# Side-chain requirements of an antibody interface with a viral clamp loader subunit

The target was the clamp loader small subunit of Shirahamavirus PTm1, or possibly one domain of it. Its binding site combined a helical surface with neighbouring loops, and the binder was an antibody Fv. All structures and outcomes were computed, and none was tested experimentally.

Target sequence: MNNQNELIDQIDYFPFLRAFWSTDGTYERLTNRAKQAHIRNLWQLLSRDQPQIMQMLNKEYNVAVMDAIHEASKHANRQPQYCYIKARPKNSKTLDRIKKFSPWVVNEFRTSNNLDLKDYEFFCDIEPDLVIASMDAIEKTLQQVKKPKKTKR

Starting binder: VH: EVQLQQPGPVLVKPGASVRMSCKASGYTFTQFDLNWVKQSHGKSLEWIGIIYTDKKKAKYNQKFKGKATLTVDTSSSTAYMELNSLTSEDSAVYYCTRFPEGGYNEDGKDYWGQGTSVTVSS VL: DVVLTQTPLSLPVNIGDQASISCKSTKSLLAGNGNNYFDWYLQKPGQSPQLLIYLGSNRASGVPDRFSGSGSGTDFTLKISRVEAEDLGVYYCFQDRVGYTFGSGTKLEIK

Predicted starting complex, target first:
């Protein structure tokens, strides 16, 4: 049972990014605490591909700026227009690593972050190193379960 | 300069209610949430709840649901906590605090009120 | 629910000693963004708590470099390389990955 009017006070990074570039109302349910937990990481991501725009703001990035960028992005197609994050083209090592994760690891990553397939593919394109780090951790956990101790199952 | 101002000590009778304030200054009140923390004598810190200042809504530690009520007056940049049905176990120092959050000019900074000492006497 | 277990509960030291405090969490505090949602606070006698370390290992503004935080996931350590009189008080670990939880505290005091 989903409470679509319930405030979101704690959110992991990938679901936060999904909300930031979504028009489904999830971002508007985020509290200041939920947004501020990711403000530095989001600023770093936006500055990578939009350095002139971020420099033109001529002040530190804050929640009000974050809200304004989200609002502006609602007028674009599903992918951020002005903001505008480029896929990481031509990094074949990273893409090859991603392809090697088992379907079970990928499914656990998607489920734990509430990502559909399009969300997953998008984040593999824009934050591949963080996706890999997360899936590496999941894979390591699954390997520990495959070697159960005699007394701990 | 960011400040969270809390009232001084109060003495109250069992069964009564008490309402204490936390007046914020030096920052845009609705851009940061405020938390309330209890510290009983000889005991650790306990998180009571958070008031989402821009939403004017609160969330509570399950232990304090029904005991504490958190509100705000955004026009005066003031948060309030009311404790009801007081017992001797409610005797404590109560802090309001802005926990460290990412943000403009505030990386790695926290702010605490000086605390309001509540004594519930028989 | 997340439980934070601090050890030791009392740590008597001489000025100039190294001090080490451990905090263990029942759930991982490492988020998908690579941050540990874990802080250290100091409460000096007669004062409000004040932040020392945030996100596992970052020193808060104005905190001397003799304080260092380390660890990840479920195990975290605060170290003080050379204890000074102004470091005396109660140290609390804190997490805000799943709800909000303080540890029980470690009192740093002179032998």

Numbering is sequential along each chain. The prefixes H: and L: mark the binder's heavy and light chains, and unprefixed residues belong to the target. Each variant was made from, and compared with, the best design up to that point, termed the parent sequence.

## 1. H:D33L and L:Y37K

H:D33, in CDR-H1, hydrogen-bonded to N32 and the R33 backbone, while L:Y37, in CDR-L1, only grazed R33 and A37. With leucine and lysine in their places, predicted binding worsened and the parent sequence was kept. No reliable pose emerged. Leucine cannot accept the aspartate's hydrogen bonds, and lysine may have been repelled by R33, but these effects were not separated.

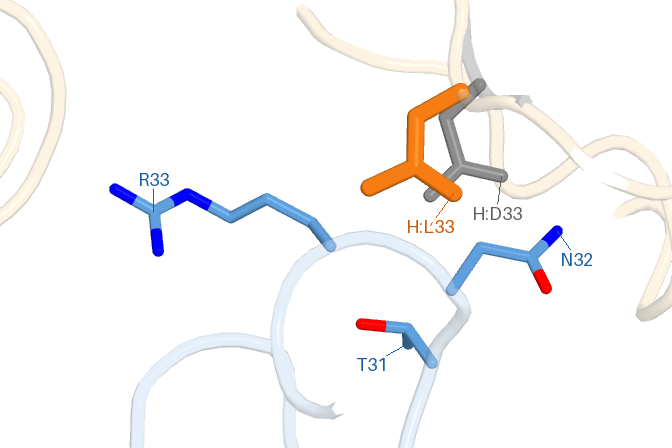
H:D33L near T31, N32 and R33, with the variant overlaid on the parent pose (old side chain gray, new orange, target blue). These views use one predicted model apiece and draw its polar contacts as dashes; only those that persist from model to model count as bonds in the text.

## 2. H:D33T and H:D107Q

Threonine replaced the same aspartate beside N32 and R33, and glutamine replaced H:D107, which formed a salt bridge from CDR-H3 to R40. The modelled interface weakened greatly, and the variant was discarded. Its placement was uncertain, although removing carboxylates near target arginines plausibly reduced electrostatic attraction.

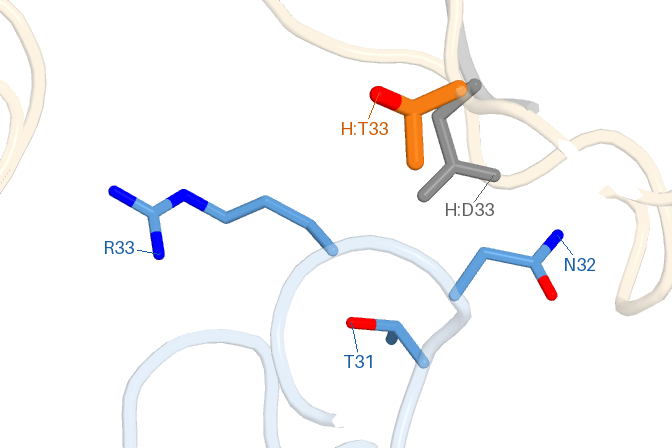
H:D33T near T31, N32 and R33, with the variant overlaid on the parent pose.

## 3. H:Q31E

H:Q31, in CDR-H1, hydrogen-bonded to Q36 through its backbone. The glutamate variant was predicted to be a better binder and became the parent sequence. It kept that bond, added one to N62, and packed against N62 and V63. The carboxylate, a stronger acceptor than an amide, may have secured this edge of the site.

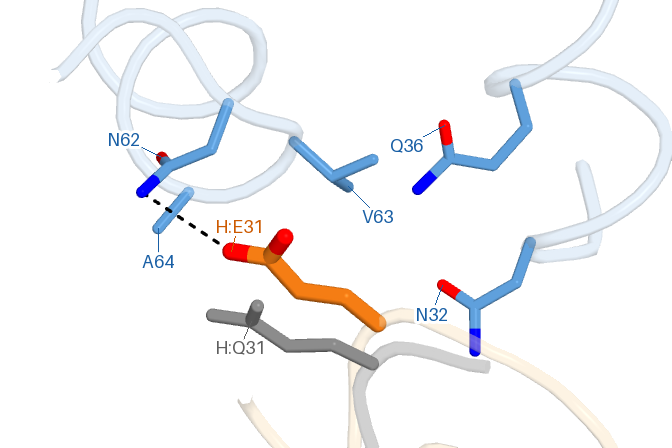
H:Q31E with N32, Q36, N62, V63 and A64.

## 4. H:D54F and H:Y104W

H:D54, in CDR-H2, hydrogen-bonded to N32, and H:Y104, in CDR-H3, shared a backbone hydrogen bond with A37. The predicted outcome was a large loss of affinity, so neither substitution was retained. The complex could not be modelled with confidence. Either the lost polar group or the added aromatic bulk could have been responsible.

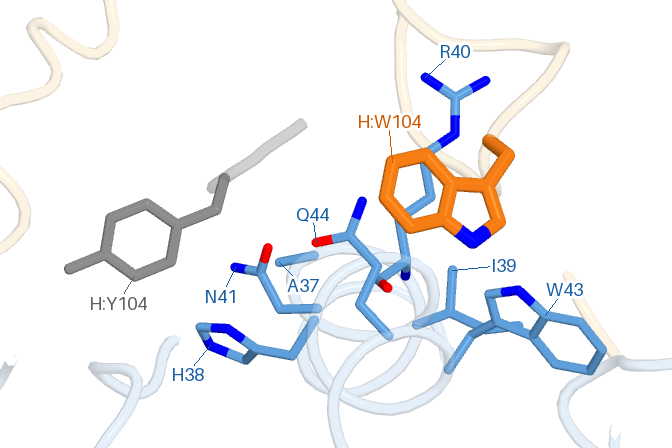
H:Y104W near A37, R40, N41 and W43, with the variant overlaid on the parent pose.

## 5. H:D107Q and L:Y100N

H:D107 paired with R40, while L:Y100, in CDR-L3, packed against R33 and hydrogen-bonded to it. Computed binding declined, leaving the parent sequence in place. No dependable pose was found. H:D107Q had now featured in two poorer variants, but never alone, and asparagine may equally have been too short to replace the tyrosine.

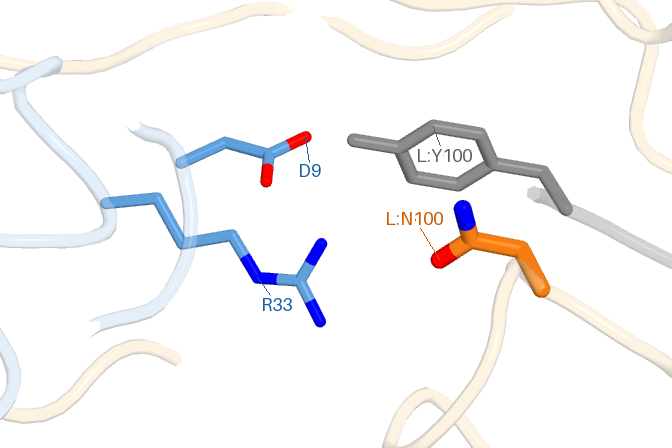
L:Y100N with D9 and R33.

## 6. H:F32L and L:N33Q

H:F32, in CDR-H1, rested against Q36, whereas L:N33, in CDR-L1, had no persistent target contact. The model indicated a much weaker interface, and the pair was dropped. Without a trustworthy pose, the contacts could not explain so large an effect from fairly conservative substitutions.

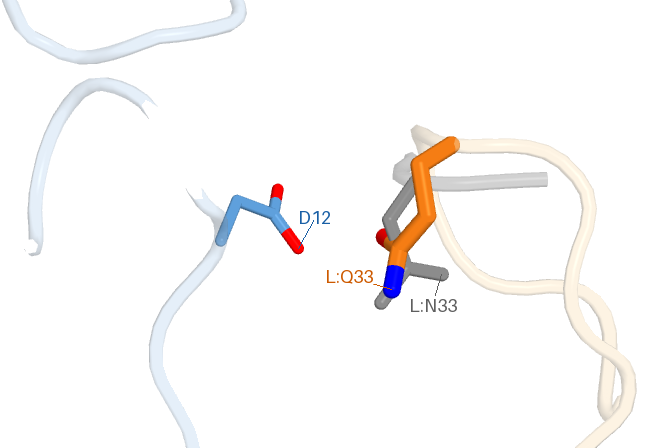
L:N33Q near D12, with the variant overlaid on the parent pose.

## 7. H:E101Y and H:Y104K

Within CDR-H3, H:E101 lay against R33 and Q36, and H:Y104 made its backbone bond with A37. This variant was predicted to bind far better and became the parent sequence.

The pose shifted. H:Y101 packed against Q36, while H:K104 lay along Y61 and shared a backbone hydrogen bond with it. L:N33 gained hydrogen bonds to H38 and N41, and H:K59 gained packing on D9, although H:F32 left Q36 and H:D33 left N32. The benefit probably reflected a better overall seating of the loops and could not be assigned to either substitution.

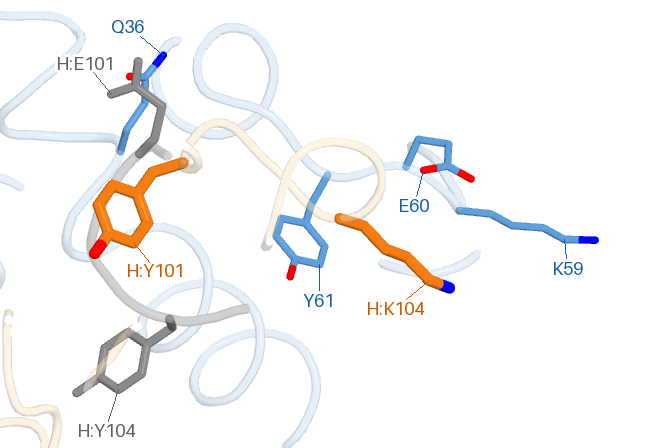
H:E101Y and H:Y104K with Q36, K59, E60 and Y61, with the old binder overlaid on the new pose.

## 8. H:E106S

H:E106, in CDR-H3, made no lasting contact with the target. The prediction for serine was a large loss of affinity, and glutamate was retained. Serine also made no steady contact, but L:N33 lost its bond to N41 and L:Y100 its packing on D9, while H:Y101 gained contact with R33. The glutamate may have acted indirectly, through loop shape or overall charge.

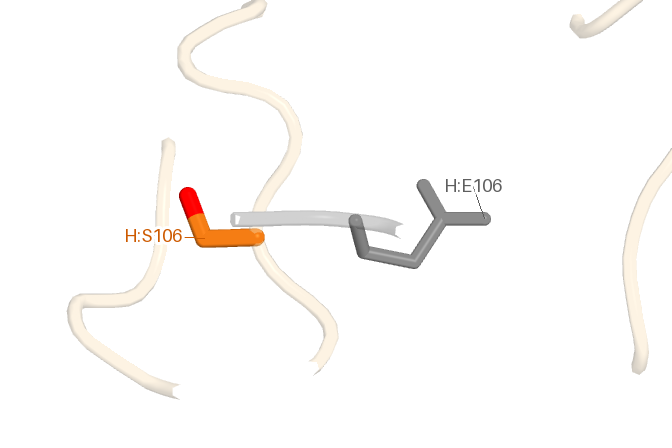
H:E106S, with no target residue close enough to be drawn.

## 9. L:G99E

The backbone of L:G99, in CDR-L3, hydrogen-bonded to Q10. Glutamate worsened predicted binding and was not adopted. The backbone now bonded to R33 instead, and L:D96 lost both its Q10 bond and its salt bridge with R33. New contacts with A37, W43 and K59 elsewhere did not compensate. Glycine's flexibility probably helped this loop fit against Q10.

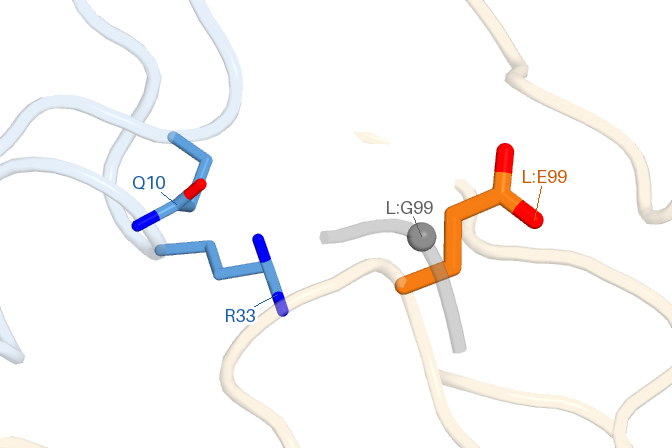
L:G99E with Q10 and R33.

## 10. L:Y100F

L:Y100 by now hydrogen-bonded to D9 and R33 and packed against D9 and Q10. Phenylalanine greatly weakened the modelled interface, so tyrosine stayed. The new ring only packed against R33, despite some added heavy-chain contacts. Since the side chains differ by just a hydroxyl, that group appeared to anchor the ring among these polar residues, consistent with the poorer variant containing L:Y100N.

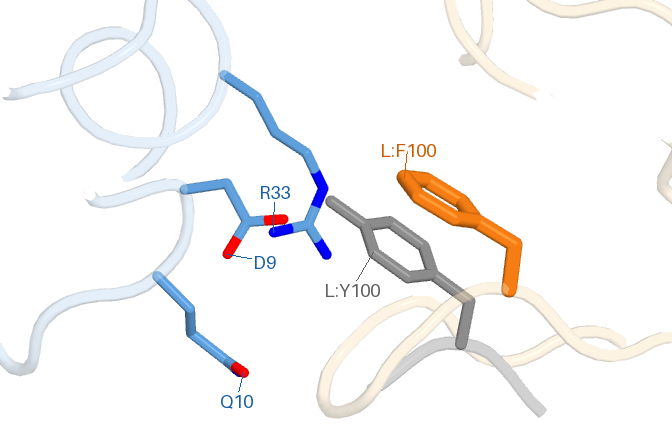
L:Y100F with D9, Q10 and R33.

## 11. H:G102Q and L:Y37A

H:G102, in CDR-H3, only brushed Q36, I39, Y61 and N62, while L:Y37 packed against A37 and hydrogen-bonded to its backbone. The variant was expected to bind better and became the parent sequence.

H:Q102 packed against A37 and bonded to its backbone, while its own backbone bonded to Q36. L:A37 made no steady contact. H:D33 exchanged its bond to the R33 backbone for a salt bridge, and the H:F99 backbone engaged R33, although H:T30 and H:E31 lost backbone bonds to N32 and Q36, respectively. Removing the tyrosine may have made room for glutamine, but neither substitution was tested alone.

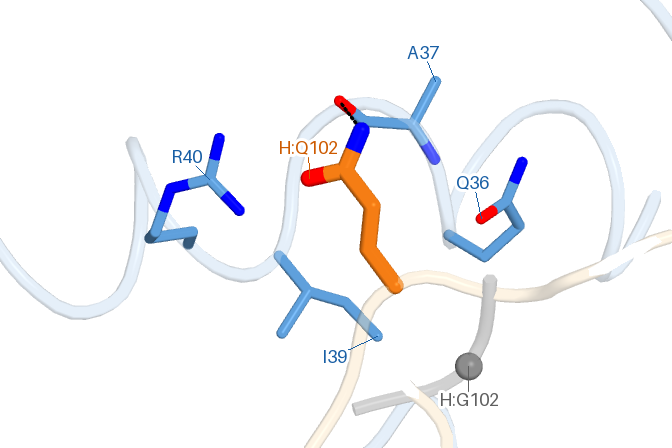
H:G102Q with Q36, A37, I39 and R40.

## 12. L:D96N and L:R97W

In CDR-L3, the L:D96 backbone bonded to Q10, and L:R97 formed a salt bridge with D12. Predicted affinity was essentially unchanged, and the parent sequence was kept. The L:N96 backbone bonded to R33, L:W97 packed against Q10 and D12, and H:D33 lost its salt bridge. Aromatic packing and new backbone bonds may have offset the lost charge pairs.

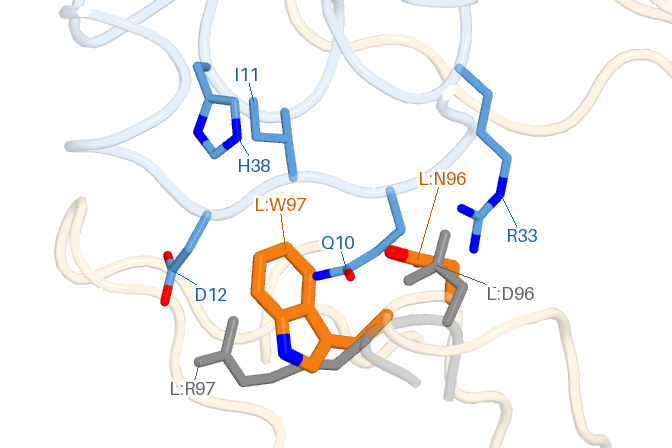
L:D96N and L:R97W with Q10, D12, R33 and H38.

## 13. H:K57Y and H:Y101L

H:K57, in CDR-H2, touched L7, while H:Y101 packed against N32, R33 and Q36 and hydrogen-bonded to the R33 backbone. Modelled binding deteriorated, and both substitutions were set aside. H:Y57 still touched L7, but H:L101 kept only the packing on R33 and Q36. H:Q102 and L:N33 also lost backbone bonds, although H:K59 gained a salt bridge with E6. Losing the polar aromatic at H:101 was the likelier, though unproven, cause.

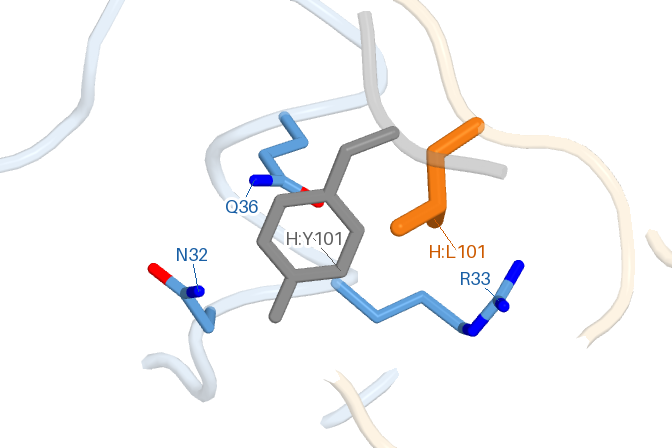
H:Y101L with N32, R33 and Q36.

## 14. H:K59R

H:K59, in CDR-H2, packed against D9 and formed a salt bridge with it. Arginine left the predicted interface about as strong, and the parent sequence stood. It preserved both interactions and added a hydrogen bond to the L7 backbone, suggesting that either long, positive side chain suited D9.

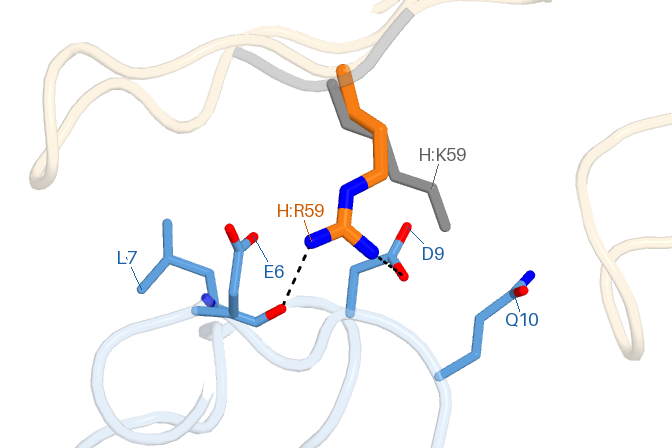
H:K59R with E6, L7, D9 and Q10.

## The final design and the target's preferences

The best design was variant 11, carrying H:Q31E, H:E101Y, H:G102Q, H:Y104K and L:Y37A. It had a confidently modelled interface and was predicted to bind far better than the starting antibody.

Final binder: VH: EVQLQQPGPVLVKPGASVRMSCKASGYTFTEFDLNWVKQSHGKSLEWIGIIYTDKKKAKYNQKFKGKATLTVDTSSSTAYMELNSLTSEDSAVYYCTRFPYQGKNEDGKDYWGQGTSVTVSS VL: DVVLTQTPLSLPVNIGDQASISCKSTKSLLAGNGNNAFDWYLQKPGQSPQLLIYLGSNRASGVPDRFSGSGSGTDFTLKISRVEAEDLGVYYCFQDRVGYTFGSGTKLEIK

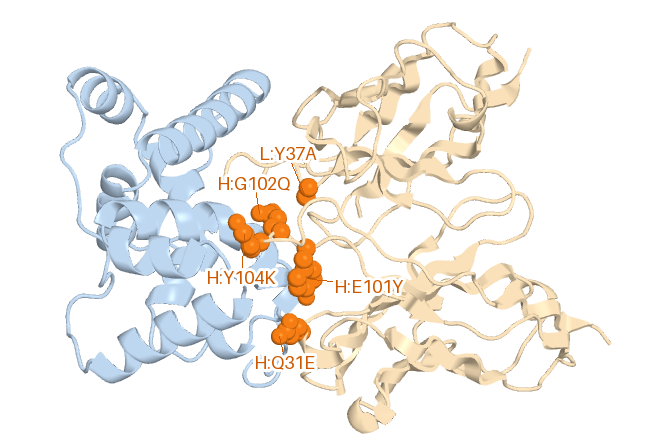
The final complex, with the target pale blue, the binder pale orange and side chains differing from the start shown as orange spheres.

On the helical surface, the predictions favored an acid at H:33 facing R33, tyrosine at H:101 across N32, R33 and Q36, and glutamine at H:102 against A37, together with a small residue at L:37. Asparagine at L:33 supplied hydrogen bonds to H38 and N41, and lysine at H:104 lay against K59 and Y61. Most of these preferences rested on paired substitutions, whereas glutamate at H:31 was supported on its own.

At the loop containing D9 and Q10, the predictions favored tyrosine at L:100, glycine at L:99 and either lysine or arginine at H:59, while L:96 and L:97 tolerated joint replacement. They argued most directly against removing the L:Y100 hydroxyl, placing glutamate at L:99, or exchanging H:E106 for serine despite its lack of target contact. More tentatively, they also disfavored neutralising H:D33 or H:D107.